# Substitutions in a minibinder against a molybdopterin synthase subunit

The target is the molybdopterin synthase sulfur carrier subunit from a Thermoproteota archaeon.

Target sequence: MMKVKVKFFSVLRDAAGVKEALVELRDGAKVSELLEELYFRWPKLRDERDVIVLVNGKPSSSLELKEGDEVALIPPVSGG

Starting binder, the first template: DDDDDEDEEEAIEEFAREMRKILREKIRESGMPIKAYNILAAVLEYRIDKNKDGDFDAKLIKSQVFKFAKNNFGLVFKQ

The predicted pose of the binder on its target:
């Protein structure tokens, strides 16, 4: 098991009720598995479309997450 | 009696608004999709948040966002 730090931005803070959280995942888990866990724990996060995911400040890739990674979830600024 | 805290938060918000304007105009000029703007705006928000608890360095944040835009989208900004 490993832990990653998830930071919620903007309206996602309201949906999660917290600014950040530690989330435990299996070793070798990918961003997609993290997102499934987040949506299970905080179903309201699904209300936002096209959420941008940054891993340690960089756009997410298919790479596995590592212990201590910081994952930021940032909704897009309204385009109208 | 209000000068330091409220003024700094307003300056940060003004910086963010001006940065988003610059990014939006560059994206429009370059014909890039709105998704590219949304990514750059997200990087801006992330960098602002990383710097809230320390000395706010608008010049550093601007440099980081512009470097990201160059490296990931080939966009070059005037300084």
């Amino acid at each position: 098991m490993m832990k990653v730090k998830v930071k919620f931005f903007s309206v996602l803070r309201d949906a999660a009720g917290v600014k950040e959280a530690l989330v435990e995942l299996r070793d070798g888990a990918k961003v997609s598995e993290l997102l499934e866990e987040l949506y299970f724990r905080w179903p309201k996060l699904r209300d936002e479309r096209d959420v941008i995911v940054l891993v340690n400040g960089k756009p997410s890739s298919s790479l596995e997450l590592k212990e201590g990674d910081e994952v930021a979830l940032i909704p897009p600024v309204s385009g109208g | 009696d209000d000068d330091d805290d409220e003024d700094e938060e307003e300056a940060i918000e003004e910086f963010a608004r001006e940065m988003r304007k610059i990014l939006r105009e560059k994206i429009r000029e370059s014909g890039m999709p709105i998704k590219a703007y949304n990514i750059l705006a997200a990087v801006l928000e992330y960098r602002i948040d990383k710097n809230k608890d320390g000395d706010f360095d608008a010049k550093l944040i601007k440099s980081q966002v512009f470097k990201f835009a160059k490296n990931n989208f080939g966009l070059v900004f005037k300084q």

All structures here, and the effect of every substitution, come from computational prediction rather than measurement.

## Tyr37→Glu and Tyr46→Lys

Both tyrosines sit on binder helix 2. Tyr37 only grazes target Val77, whereas Tyr46 lies against target Phe9, Leu54, Gly57 and Ala72 and hydrogen-bonds to Glu70. The variant ranks far lower, and the binder can no longer be placed reliably. Losing the ring at 46 is the likelier cause, though the two substitutions are not separated.

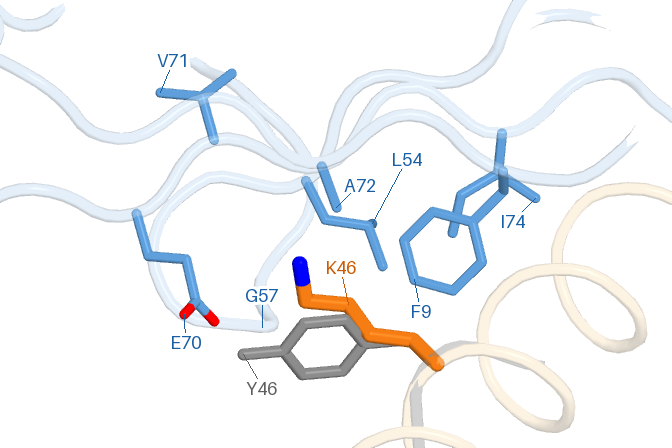
Tyr46→Lys overlaid on the template's pose, with the old side chain gray, the new one orange, and target residues including Phe9, Leu54 and Glu70 blue. In every panel, a dashed line is a polar contact in that particular model; the discussion ignores those that don't recur across predictions.

## Tyr37→Phe and Tyr46→Ile

The same pair now become hydrophobic: position 37 loses its hydroxyl beside target Val77, and 46 trades its ring on target Phe9 and Leu54 for a branched chain. The predicted loss is again large, with no dependable binding mode. Hydrophobicity alone may not replace Tyr46's flat face and hydrogen bond, although Phe37 could contribute.

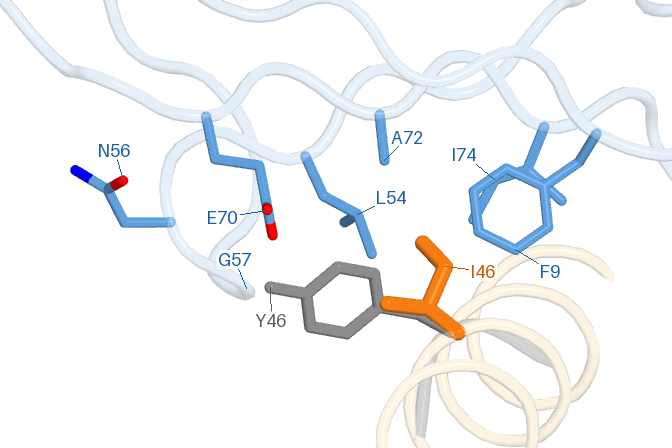
Tyr46→Ile overlaid on the template's pose, near target Phe9, Leu54, Glu70 and Ala72.

## Asp49→Ile

Asp49, further along helix 2, forms salt bridges with target Lys7 and Arg13 and rests against Phe9. Isoleucine is predicted to weaken binding severely. No convincing complex forms, probably because a nonpolar side chain leaves those basic residues without their counter-charge.

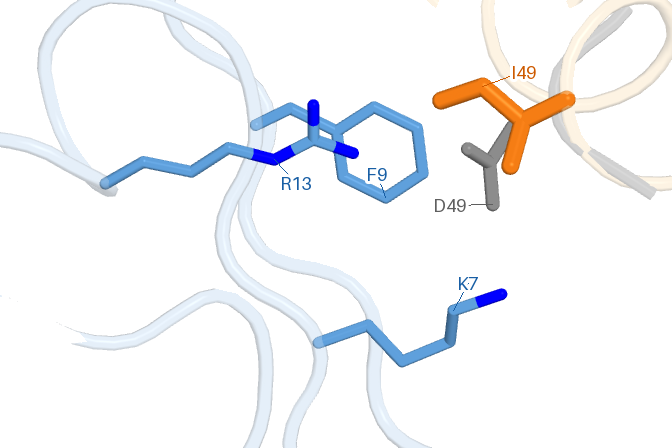
Asp49→Ile overlaid on the template's pose, with target Lys7, Phe9 and Arg13.

## Asn38→Gln and Glu45→Leu

On helix 2, Asn38 contacts target Pro76, while Glu45 hardly reaches target Phe9. This variant ranks higher and becomes the template. Gln38 stays on the proline, Leu45 settles against Phe9, and binder Ala41 now meets target Val77. Leucine should suit an aromatic neighbor better than a carboxylate does, but the gain belongs to the pair.

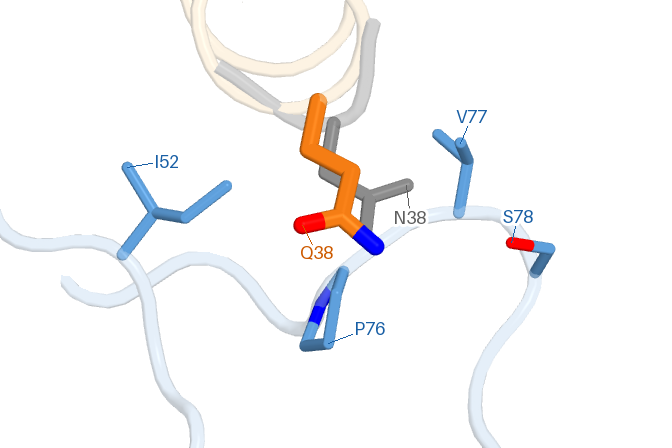
Asn38→Gln beside target Ile52, Pro76, Val77 and Ser78.

## Gln38→Arg

The new glutamine on target Pro76 gives way to a longer, charged residue. The result is a predicted loss, so Gln38 stays. Arginine still touches Pro76, and the contacts do not explain the difference.

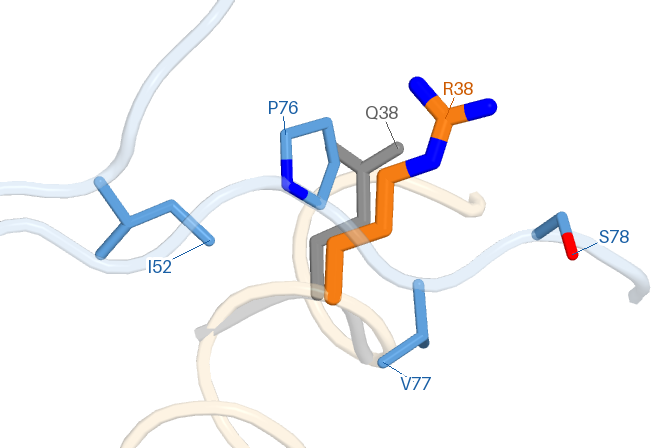
Gln38→Arg beside target Ile52, Pro76, Val77 and Ser78.

## Ile39→Glu and Ala42→Tyr

In the middle of helix 2, Ala42 sits against target Ile52 and Ile74, and Ile39 brushes target Ile52 and Pro59. Replacing both ranks far below the template and leaves the binder's placement uncertain. Tyrosine probably cannot fit where a methyl group sat, and glutamate brings charge toward a nonpolar surface; either could be responsible.

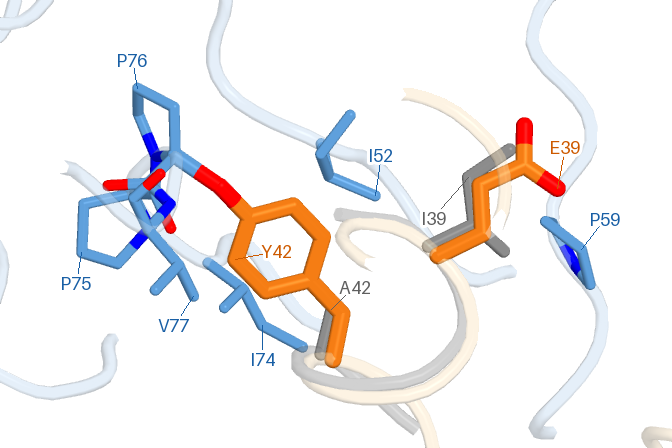
Ile39→Glu and Ala42→Tyr, with target Ile52, Pro59 and Ile74.

## Gln38→Leu and Ala42→Val

Here leucine replaces the amide on target Pro76, and valine enlarges the alanine facing target Ile52 and Ile74. Binding is predicted to weaken sharply, and no trustworthy pose emerges. Even valine may be too bulky at 42, though the substitution at 38 confounds that reading.

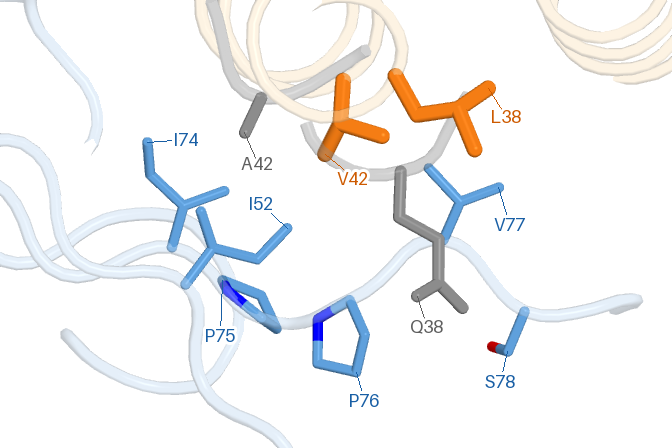
Gln38→Leu and Ala42→Val, with target Ile52, Ile74 and Pro76.

## Ile22→Leu

Ile22, on binder helix 1, makes no consistent contact with the target. Its isomer ranks about level with the template and is not kept. Leucine also stays off the target, and the fold seems to accommodate either shape.

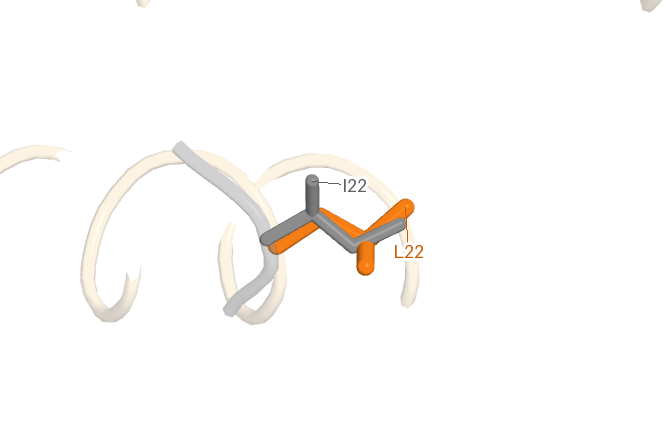
Ile22→Leu, with no target residue near enough to show.

## Ala42→Gly

This substitution removes the methyl group that meets target Ile52 and Ile74. A large predicted loss follows. Glycine scarcely reaches either isoleucine, and binder Tyr37 loses its packing against target Val77. The methyl probably fills a small hollow, and glycine may also loosen the helix.

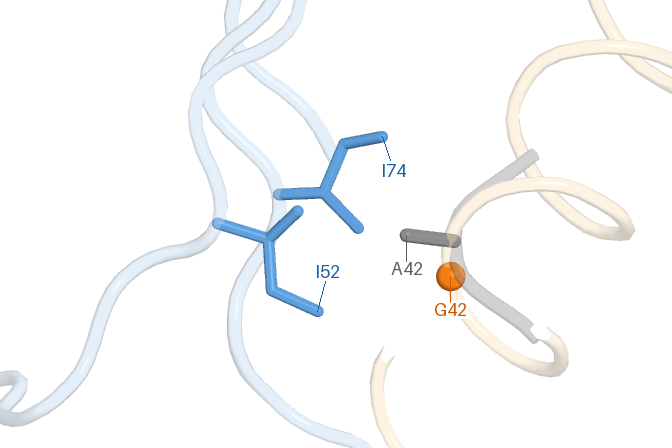
Ala42→Gly opposite target Ile52 and Ile74.

## Ala42→Leu

The same alanine now becomes leucine, presenting more hydrocarbon to target Ile52 and Ile74. The variant ranks far lower, with no well-defined docking arrangement. Taken with glycine, this suggests a close fit in which a larger side chain holds the helix away and a smaller one leaves a gap.

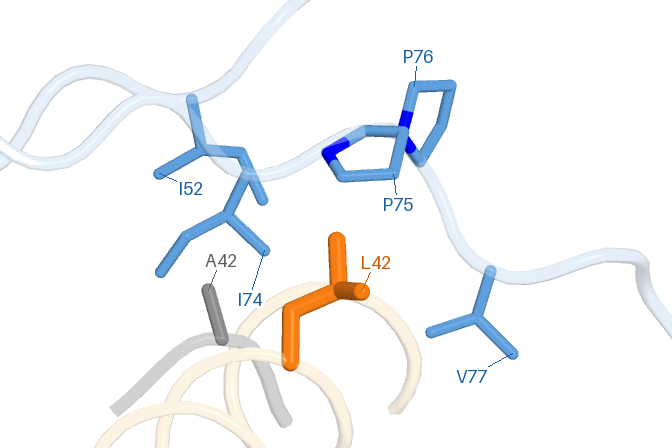
Ala42→Leu among target Ile52, Ile74, Pro75, Pro76 and Val77.

## Ala41→Val

The neighboring alanine on helix 2 touches target Val77. Valine here is predicted to strengthen binding and joins the template. It keeps that contact, while binder Gln38 gains a hydrogen bond to the Val77 backbone. There appears to be room at 41, and fuller packing may steady this target loop within reach of the glutamine.

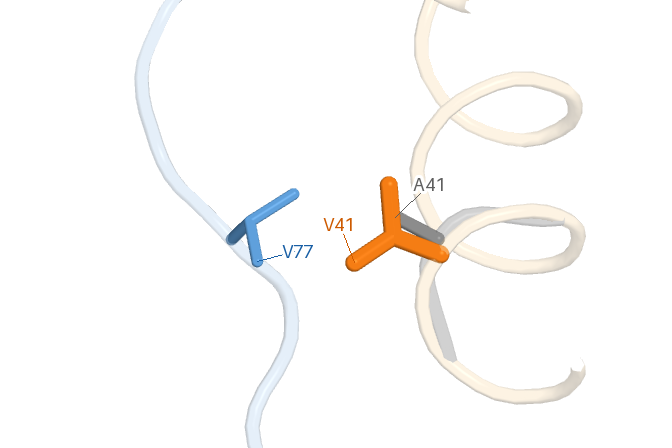
Ala41→Val next to target Val77.

## Ile34→Met and Leu45→Gly

Ile34, early in helix 2, has no persistent partner on the target, whereas Leu45 leans on target Phe9. Together the substitutions bring a large predicted loss. Met34 finds no partner either, and Gly45 makes only glancing contact with Phe9. Lost packing and a more flexible helix at 45 are plausible causes, but a role for methionine is not excluded.

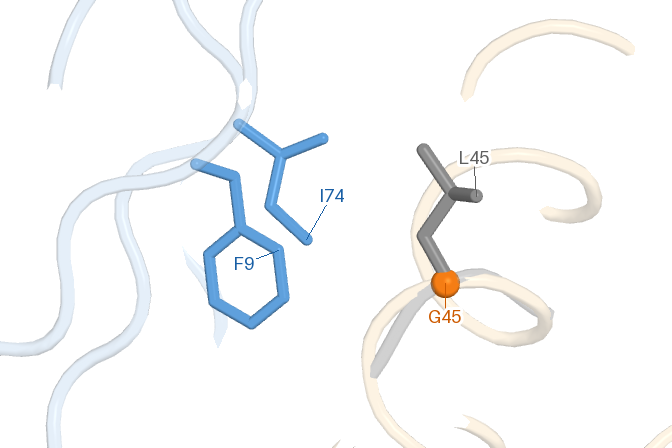
Leu45→Gly, with target Phe9 and Ile74.

## Phe68→Leu

Phe68 reaches from binder helix 3 to target Pro59. The leucine variant ranks higher and is carried forward. Leu68 contacts both Lys58 and Pro59 of the target, and binder Ile39 now closes onto target Ile52 and Pro59. The smaller side chain probably lets both helices seat more snugly around this loop.

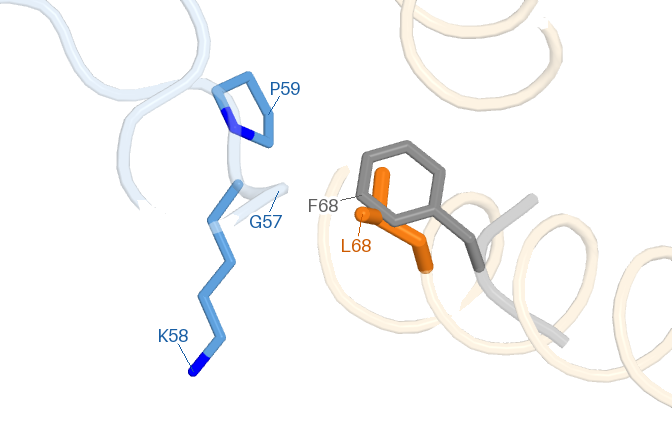
Phe68→Leu beside target Gly57, Lys58 and Pro59.

## Gln38→Ala and Leu68→Tyr

Gln38 rests on target Pro76 and hydrogen-bonds to the Val77 backbone, while Leu68 covers target Lys58 and Pro59. Changing both is predicted to weaken binding greatly. Ala38 keeps the proline contact without the hydrogen bond, and Tyr68 retains only Pro59. Binder Leu45 gains contact with target Phe9, but binder Ile39 comes off target Ile52 and Pro59, and binder Val43 off target Leu54. The missing amide and the return of a ring at 68 could each disturb the seating.

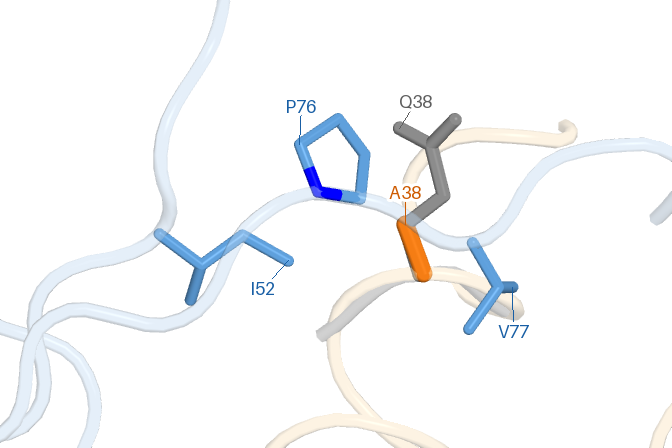
Gln38→Ala, with target Ile52, Pro76 and Val77.

## Phe66→Tyr

Phe66, on helix 3, has no regular contact with the target. Adding a hydroxyl leaves the ranking essentially unchanged, and the template keeps phenylalanine. The tyrosine likewise stays out of the interface, which presumably explains the indifference.

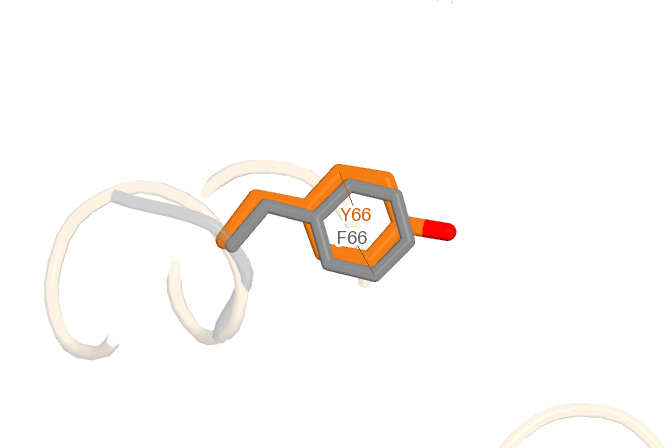
Phe66→Tyr, with no target residue close enough to draw.

## Ile61→Thr

Ile61 is another helix 3 residue without a stable target contact. With threonine, the variant ranks far lower. Thr61 does not engage the target either, yet contacts shift around target Pro59, which loses binder Leu68 and gains binder Ile22 and Val43. The effect looks indirect: a smaller, polar residue may alter how the binder's helices pack together.

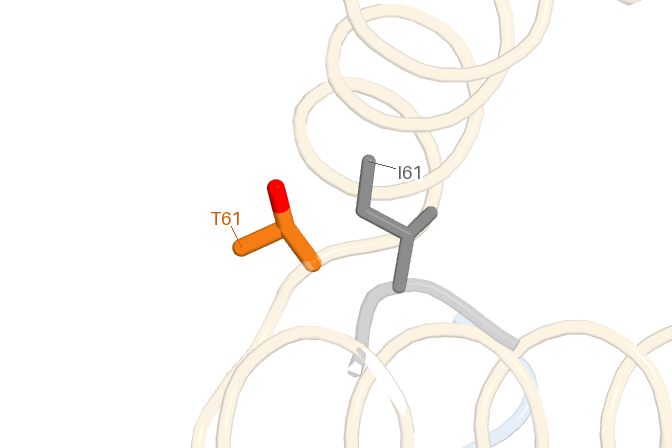
Ile61→Thr, with the template overlaid on the variant's pose and no target residue near enough to show.

## The resulting design

The best design carries Asn38→Gln, Ala41→Val, Glu45→Leu and Phe68→Leu. It ranks far higher than the starting binder, and its interface is predicted with confidence.

Final sequence: DDDDDEDEEEAIEEFAREMRKILREKIRESGMPIKAYQILVAVLLYRIDKNKDGDFDAKLIKSQVFKLAKNNFGLVFKQ

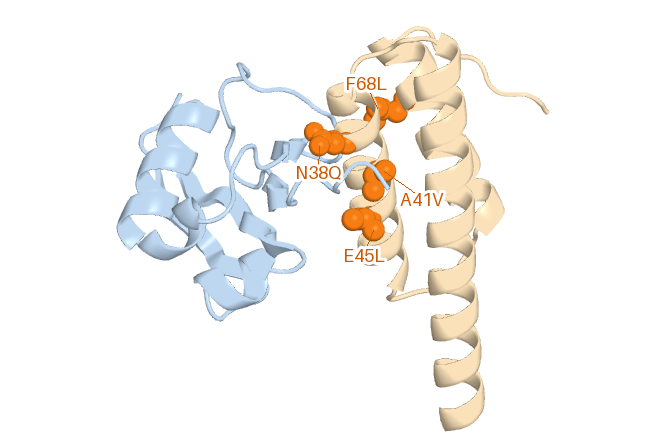
The whole final complex, with the target pale blue, the binder pale orange, and side chains that differ from the start as orange spheres.

## What this target wants from a binder

The predictions favor a helix laid across the target's nonpolar strand residues, with complementary charges at one end. On the binder, position 46 favors tyrosine, which spans target Phe9, Leu54, Gly57 and Ala72 and hydrogen-bonds to Glu70, although it is only ever replaced together with Tyr37. Binder Asp49 supplies the acid for target Lys7 and Arg13. Position 42 favors alanine against target Ile52 and Ile74. Binder Val43 on target Leu54 and binder Lys50, paired with target Glu70, complete this patch but are untested.

Along the target's Pro76–Val77 loop, the favored binder residues are glutamine at 38, for its backbone hydrogen bond, and valine at 41, alongside Tyr37. Around target Pro59, leucine at 68 is preferred to phenylalanine, supported by binder Ile39 and Asn72. Leucine at 45 also appears useful, though it is never tested alone and its contact with target Phe9 is not a steady feature of the final model.

The predictions argue against growing or shrinking Ala42, making Asp49 nonpolar, putting arginine at 38, or introducing glycine into the contact face of helix 2. They also favor keeping Ile61, which seems to support the interface without touching the target.